# Editing a minibinder against an SseB protein N-terminal domain-containing protein

The target is an SseB protein N-terminal domain-containing protein.

Target sequence: MASADASQRSELDRLATRAQSGGQNDQDALIEAFLAAVIVVPLASDPTTGPFEPVMTDIDGVPHMLVCDSLAATHEVQDLARFATSMRGLDVVRGLQPGYAILVRTPSTRFALDEALLGEARARHA

Starting binder sequence: MFFIKMSPEELLKFVKEDPVAGEYYADFSEEEKEELRKYLEEKKPNIFSVFAFVEKIYRERLQQ

Here is the predicted structure of the unmutated complex.
């Protein structure tokens, strides 16, 4: 009873770890799990009264929006992002303009969803 | 950063479809639903701001 919380692992964390050494099927499972998950978008300002300011980083010249699988995973960016909102990964992809990618942080790892994957996801779930 | 523009109707649809935000919205009073509709029409927000606004309404309600 006391340790149940500590023993539960993020589905995204598990699938991300598997996808690092897996093939296309493991990567497809990861993206579909991301789309279905409710994730946390860290924000530098209050999006209801000011501009929407997510944490962004460039990887290989492509801007990536940082998202987290939980509020706990936002700790490393709390000095950059004092606000957060929750939404399905699918809705993040729906709202993000083509030309952008997503960097997903989980408690033990991180993974990127590149432009091509997001484009395919948008088309499948249009 | 540039976001895809969506109509108030599309934005409300996506809120209702969300397993968390949809439950918040379903529990809103008619006044709270009207507040959201006015926000969508007047501010023409991106989807991220809409989800944050729904959460804000819900959180303010819990504080009352």
């Amino acid at each position: 009873m006391a340790s149940a919380d500590a023993s539960q692992r993020s589905e995204l964390d598990r699938l991300a770890t598997r996808a690092q050494s897996g093939g296309q099927n493991d990567q497809d499972a990861l993206i579909e799990a991301f789309l279905a998950a409710v994730i946390v978008v860290p924000l530098a300002s209050d999006p209801t009264t000011g501009p929407f300011e997510p944490v962004m980083t460039d990887i290989d010249g492509v801007p990536h929006m940082l998202v987290c699988d939980s509020l706990a995973a936002t700790h490393e960016v709390q000095d950059l992002a004092r606000f957060a909102t929750s939404m399905r990964g699918l809705d993040v992809v729906r709202g993000l303009q083509p030309g952008y990618a997503i960097l997903v942080r989980t408690p033990s790892t991180r993974f990127a969803l590149d432009e091509a994957l997001l484009g395919e996801a948008r088309a499948r779930h249009a | 950063m540039f976001f895809i523009k969506m109509s108030p109707e599309e934005l409300l649809k996506f809120v209702k479809e969300d397993p968390v935000a949809g439950e918040y919205y379903a529990d809103f009073s008619e006044e709270e639903k009207e507040e959201l509709r006015k926000y969508l029409e007047e501010k023409k927000p991106n989807i991220f701001s809409v989800f944050a606004f729904v959460e804000k309404i819900y959180r303010e309600r819990l504080q009352q």

All structures and changes in binding described here are computer predictions, not measurements.

## 1. Met1Phe + Glu55Pro

The binder's Met1 rests on target Pro54, while its Glu55, in helix 4, lies against target Thr85 and Ser86 and hydrogen-bonds to the Ser86 backbone. What follows from Met1Phe + Glu55Pro?

The modelled interface deteriorates, and no reliable binding arrangement emerges. Proline may disrupt the helix, but the two edits cannot be judged separately. The starting design remains the current lead.

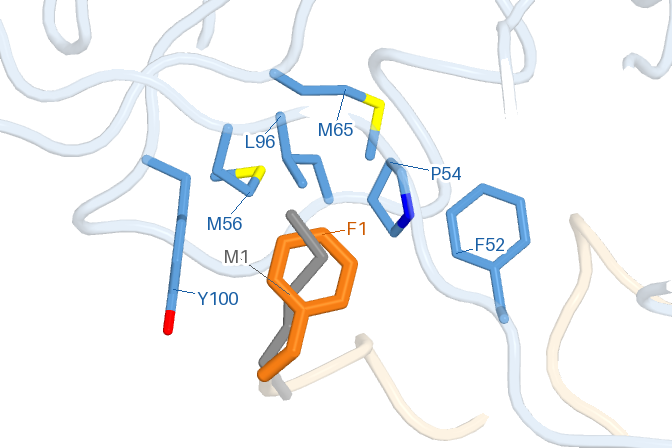
Met1Phe near target Phe52, Pro54 and Tyr100, with the old side chain gray, the new one orange and target residues blue. Only one of the repeated predictions is pictured each time, with dashes for its possible hydrogen bonds; the discussion ignores those that don't recur across predictions.

## 2. Met1Pro + Glu17Lys

Binder Met1 touches target Pro54, and binder Glu17, in helix 1, forms salt bridges with target Arg88 and Arg94. How does Met1Pro + Glu17Lys fare?

The modelled interface deteriorates, so neither edit is kept. The binder's placement becomes uncertain. Putting a positive charge beside the arginines is a plausible cause, though the proline may contribute.

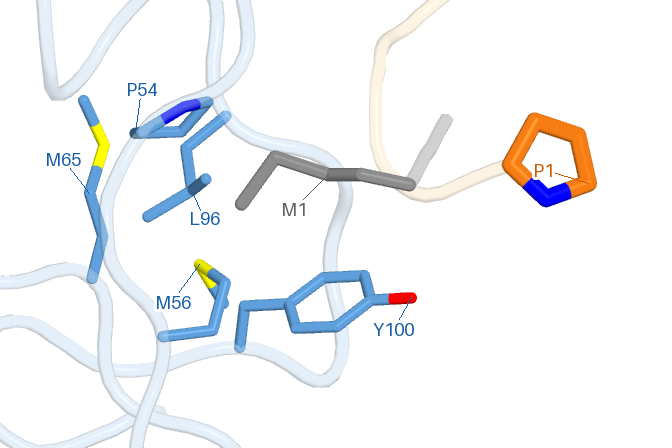
Met1Pro near target Pro54, Leu96 and Tyr100.

## 3. Phe3Thr

Phe3, in the binder's N-terminal loop, leans on target Phe52. What does the small, polar side chain of Phe3Thr do?

The modelled interface improves greatly, and this becomes the current lead. Thr3 still touches Phe52, while binder Phe2 gains target Phe52 and Pro54, and binder Ile4 settles against target Gly95. Binder Val20 and Glu55 lose their packing on target Val38 and Thr85, respectively. Removing the ring probably lets the neighbouring loop residues fit more closely.

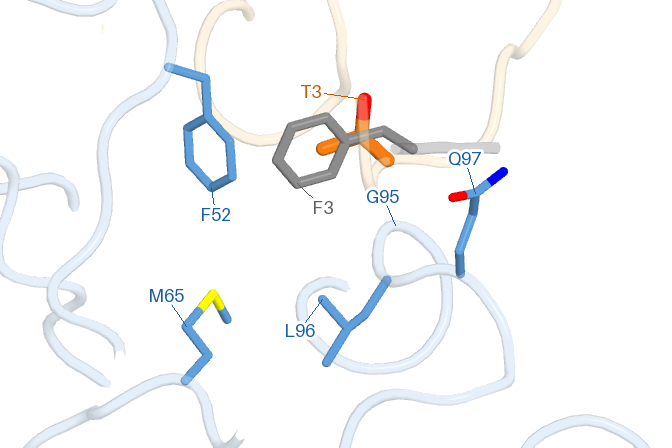
Phe3Thr near target Phe52, Gly95 and Gln97.

## 4. Phe14Val

Binder Phe14, in helix 1, lies against target Arg94. What happens with Phe14Val, which is still hydrophobic but smaller?

The modelled interface deteriorates, and Phe14 stays. Valine only grazes target Asp91, and Arg94 loses both its packing with binder Met6 and its salt bridge with binder Glu17. The ring may hold the flexible arginine where these partners can reach it.

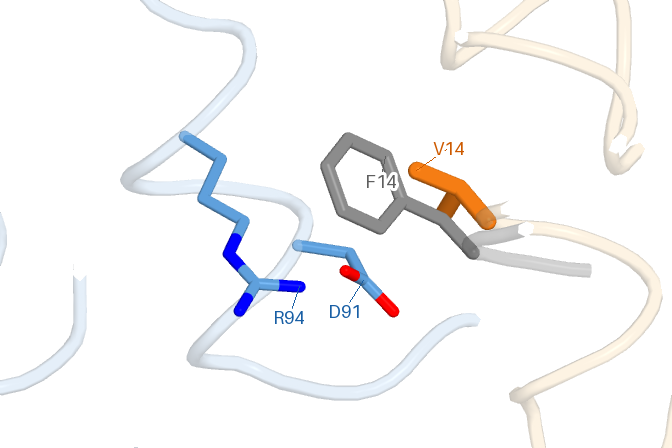
Phe14Val beside target Asp91 and Arg94.

## 5. Glu55Val

In the current lead, binder Glu55 just brushes target Ser86, a strand residue. What is the effect of Glu55Val?

The modelled interface deteriorates sharply, and the edit is dropped. No dependable complex is predicted. So faint an original contact does not explain the loss, although valine, branched next to the backbone, may sit poorly in helix 4.

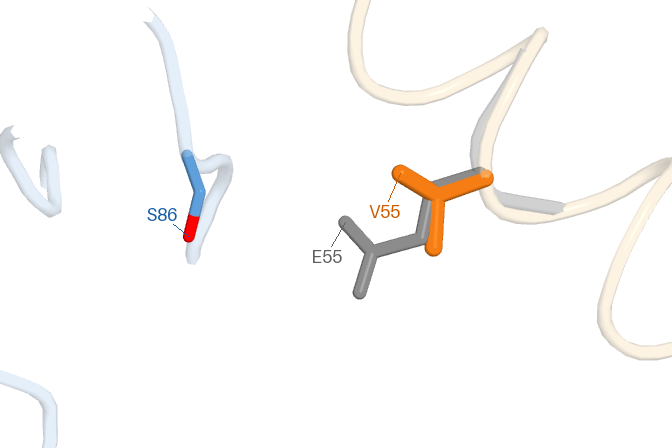
Glu55Val near target Ser86, with the variant laid onto the earlier design's pose.

## 6. Ile47Trp

Binder Ile47, in helix 4, fits against target Met87 and Asp91. How does the interface respond to Ile47Trp?

The modelled interface deteriorates severely, so isoleucine is retained. The binder finds no convincing position on the target. Tryptophan's broad, rigid side chain is probably too large for this spot.

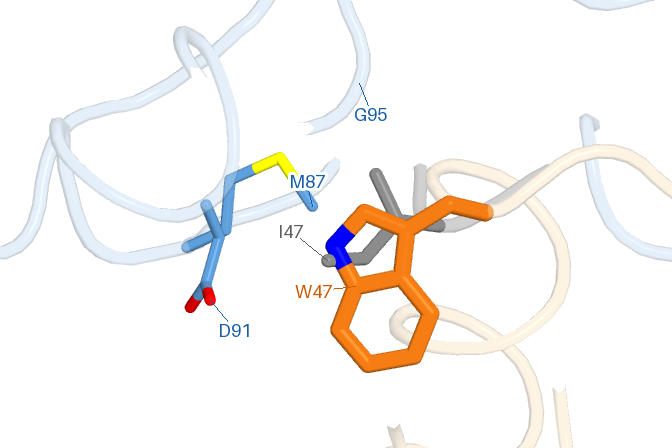
Ile47Trp near target Met87, Asp91 and Gly95.

## 7. Phe48Tyr

Binder Phe48, in helix 4, nestles among target Val41, Phe52, Met65, Met87, Val92 and Gly95. What comes of adding a hydroxyl to this largely hydrophobic pocket with Phe48Tyr?

The modelled interface improves, giving a new current lead. Tyr48 keeps all that packing and hydrogen-bonds to the backbone of target Val92 and Leu96, while its own backbone bonds to target Thr85. Binder Thr3 gains a backbone hydrogen bond to target Gln97, though binder Ile47 slips off target Met87 and binder Phe51 off target Asp91. The hydroxyl likely pays for its burial by finding polar backbone partners.

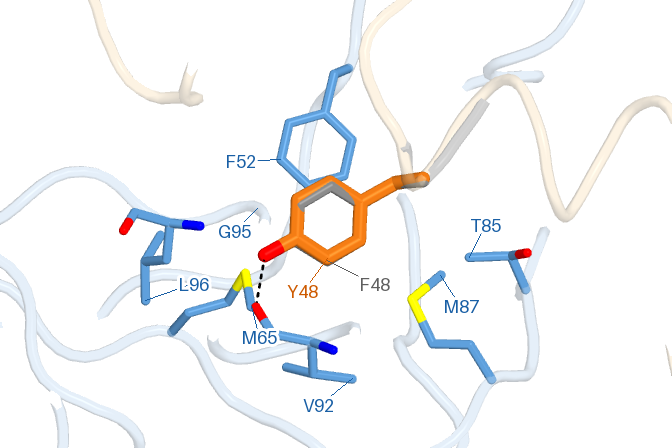
Phe48Tyr among target Phe52, Met65, Met87, Val92 and Leu96.

## 8. Glu17Tyr

Binder Glu17 pairs with target Arg88 and Arg94. What if Glu17Tyr offers these arginines an aromatic ring?

The modelled interface deteriorates steeply, and Glu17 is kept. The predicted docking is no longer trustworthy. Together with the lysine in trial 2, this suggests that the negative charge matters here.

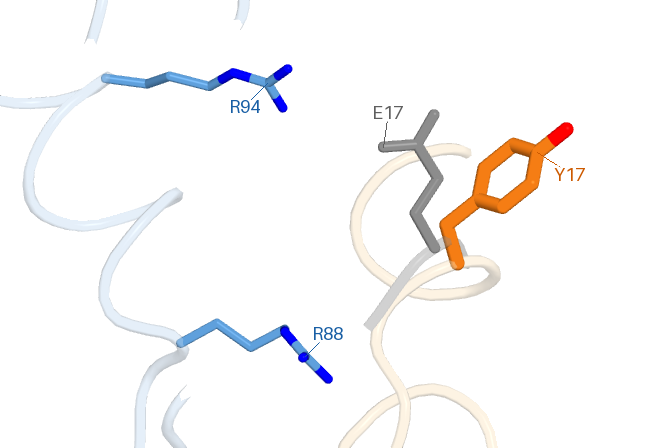
Glu17Tyr beside target Arg88 and Arg94.

## 9. Ile4Arg + Phe14Lys

Binder Ile4 lies along target Gly95, Leu96 and Gln97, with a backbone-to-backbone hydrogen bond to Gly95, and binder Phe14 covers target Arg94. What results from Ile4Arg + Phe14Lys?

The modelled interface deteriorates markedly, and both edits are discarded. The complex has no well-defined geometry. Each edit replaces a hydrophobic side chain with a positive one near Arg94, so repulsion and lost packing are plausible, but neither edit can be singled out.

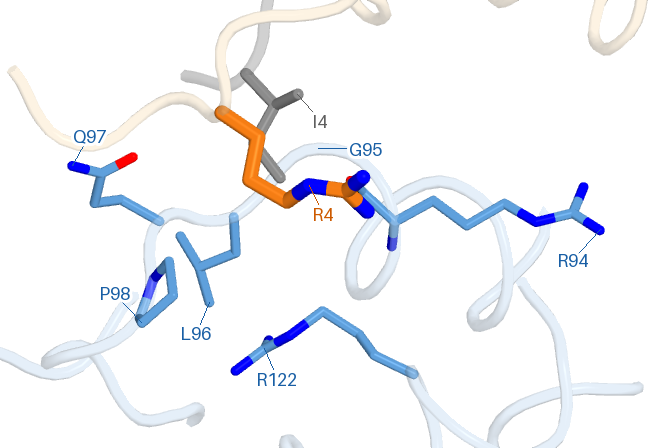
Ile4Arg near target Arg94, Gly95, Leu96 and Gln97.

## 10. Ile4Tyr

Binder Ile4 touches target Gly95, Leu96 and Gln97, where a helix gives way to a loop. How does Ile4Tyr compare?

The modelled interface deteriorates, leaving the current lead unchanged. Tyr4 keeps the backbone bond to Gly95 but trades Leu96 for target Pro98. Binder Phe2 picks up Leu96, and binder Ile47 and Phe51 regain the packing lost in trial 7. These contacts do not clearly explain the decline; the ring may be an awkward shape here.

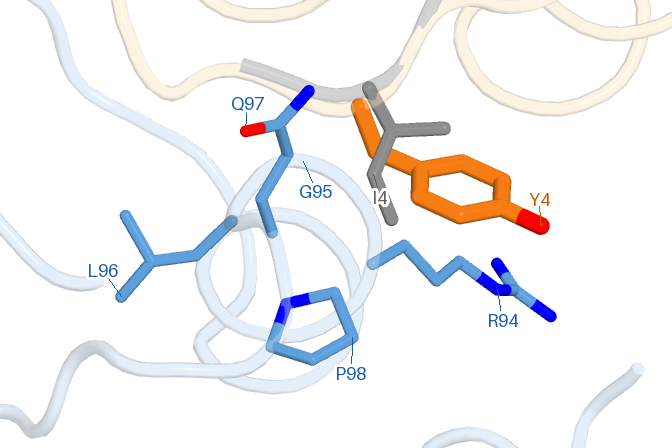
Ile4Tyr along target Gly95, Leu96, Gln97 and Pro98.

## 11. Ala52Asn

Binder Ala52, in helix 4, hydrogen-bonds through its backbone to target Thr85. What does the larger, polar side chain of Ala52Asn bring?

The modelled interface deteriorates heavily, so alanine stays. The prediction fails to settle on a bound arrangement. A backbone bond implies a close approach, which may leave too little room for asparagine.

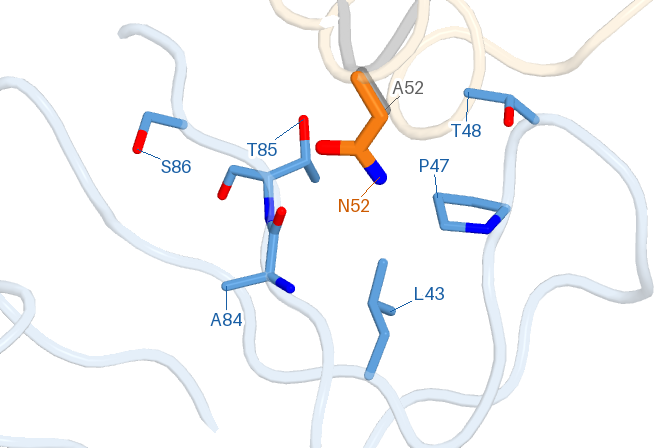
Ala52Asn near target Pro47, Thr48 and Thr85, with the variant laid onto the earlier design's pose.

## 12. Ile4Met

Binder Ile4 bonds to the backbone of target Gly95 and rests on Gly95, Leu96 and Gln97. What changes with the unbranched side chain of Ile4Met?

The modelled interface improves, and Met4 joins the current lead. It touches the same residues and keeps the same bond, while binder Phe2 loses contact with target Met56. The contacts do not account for the gain, though flexible methionine may follow the surface more comfortably.

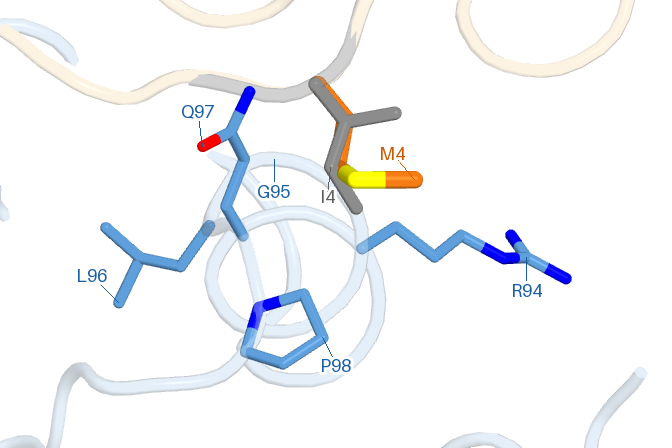
Ile4Met along target Gly95, Leu96 and Gln97.

## 13. Val50Ala + Glu55Tyr

In the current lead, neither Val50 nor Glu55 of the binder's helix 4 touches the target consistently. What does Val50Ala + Glu55Tyr do?

The modelled interface improves, and both edits are carried forward. Ala50 makes no lasting target contact, whereas Tyr55 lies against target Ser86 and hydrogen-bonds to it, including to its backbone. Packing also appears between binder Phe14 and target Asp91, binder Val20 and target Val38, and binder Ile47 and target Met87. Tyrosine may anchor the helix and alanine may stabilize it, but neither edit is tested alone.

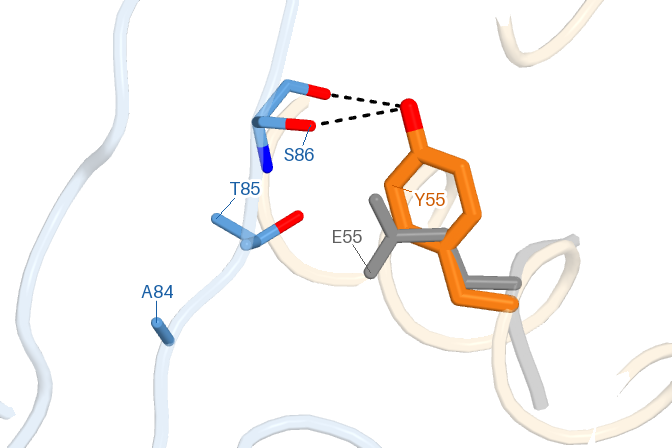
Glu55Tyr near target Ala84, Thr85 and Ser86.

## 14. Met4Thr

Binder Met4 spans target Gly95, Leu96 and Gln97 and shares a backbone hydrogen bond with Gly95. How does the shorter, polar Met4Thr perform?

The modelled interface is essentially unchanged, and the current lead keeps Met4. Thr4 retains the Gly95 contacts and exchanges packing on Leu96 and Gln97 for hydrogen bonds to the backbone of target Arg94 and Leu96. Binder Tyr55 loses a hydrogen bond to target Ser86. The new polar contacts seem to offset the losses.

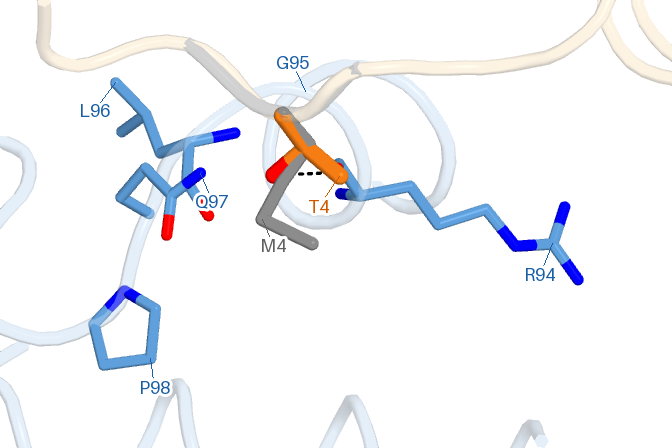
Met4Thr near target Arg94, Gly95 and Leu96.

## 15. Ile47Phe

Binder Ile47 sits against target Met87 and Asp91. What happens with Ile47Phe, whose ring is smaller than tryptophan's?

The modelled interface deteriorates sharply, and the edit is set aside. The binder's position again becomes unreliable. Both aromatic replacements point to a site suited to a compact aliphatic side chain.

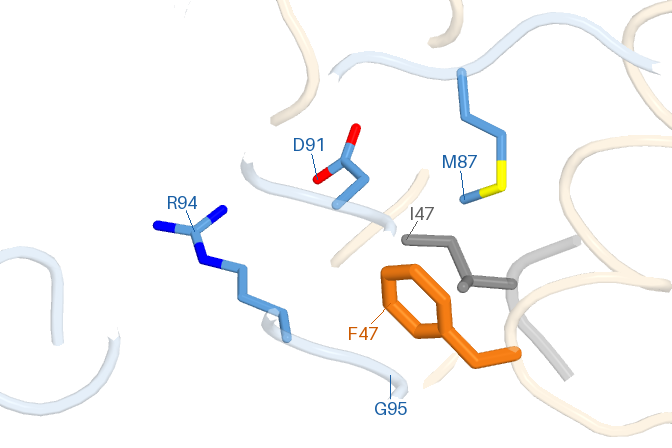
Ile47Phe near target Met87, Asp91 and Gly95.

## 16. Val20Ile

Binder Val20, in helix 2, meets Val38 on a target strand. What does the extra carbon of Val20Ile do?

The modelled interface holds roughly steady, so Val20 remains. Isoleucine touches the same Val38 and finds no new partner, suggesting that either side chain serves this hydrophobic contact.

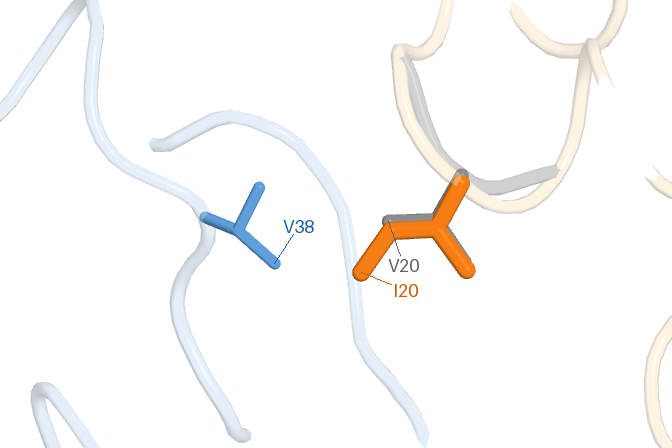
Val20Ile beside target Val38.

## 17. Tyr48Met

Binder Tyr48 fills the pocket lined by target Val41, Phe52, Met65, Met87, Val92 and Gly95, and hydrogen-bonds to target Thr85 and Val92. How does Tyr48Met fare?

The modelled interface deteriorates greatly, and tyrosine is retained. No credible binding mode is found. Methionine is hydrophobic but lacks both ring and hydroxyl. Since phenylalanine also supports a predicted complex, the ring's shape is probably the more basic requirement.

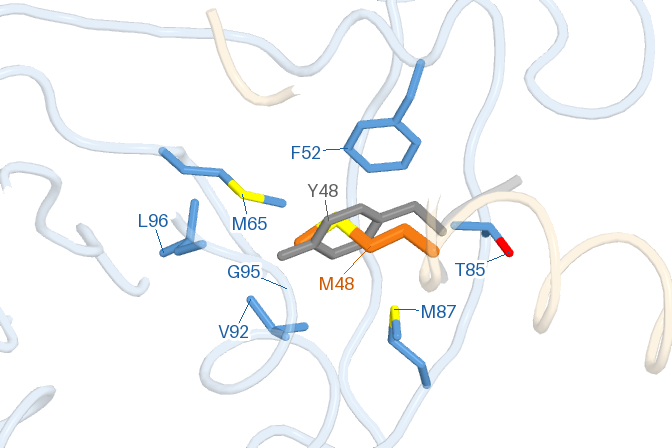
Tyr48Met among target Phe52, Met65, Met87 and Val92.

## What this target wants from a binder

The best design comes from trial 13 and carries Phe3Thr + Ile4Met + Phe48Tyr + Val50Ala + Glu55Tyr. Its modelled interface improves greatly on the starting one and is predicted with confidence.

Final binder sequence: MFTMKMSPEELLKFVKEDPVAGEYYADFSEEEKEELRKYLEEKKPNIYSAFAFVYKIYRERLQQ

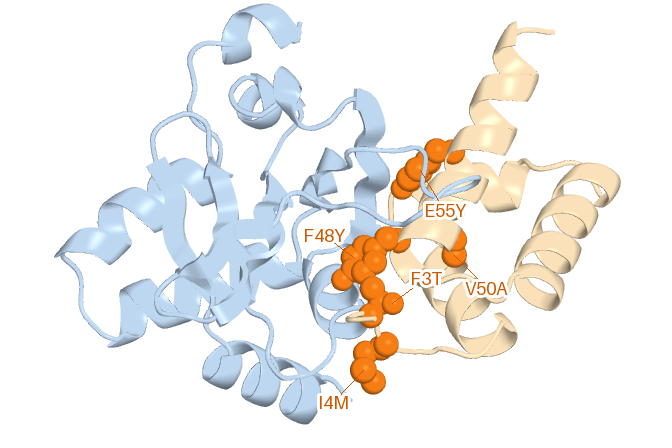
The final complex, with the target pale blue, the binder pale orange and side chains that differ from the start as orange spheres.

The predictions favor an aromatic anchor at binder position 48, preferably tyrosine, which fills the pocket around target Phe52, Met65, Met87 and Val92 and bonds to its backbone. Nearby, they favor compact Ile47 against target Met87 and Asp91, and small Ala52 beside target Thr85. Binder Tyr55 suits target Ser86, though its predicted benefit is seen only together with Ala50.

In the binder's N-terminal loop, they favor threonine over phenylalanine at position 3, with Phe2 reaching target Phe52 and Pro54. Methionine or threonine serves at position 4, whose backbone pairs with target Gly95. In helix 1, they favor the Phe14 ring against target Arg94 and acidic Glu17 near target Arg88. Valine or isoleucine at binder position 20 covers target Val38.

The predictions disfavor tyrosine at binder positions 4 and 17, valine at 14 and 55, aromatic rings at 47, methionine at 48 and asparagine at 52. Positive charges near the target's arginines and proline in helix 4 also look unfavorable, though that evidence comes only from paired edits.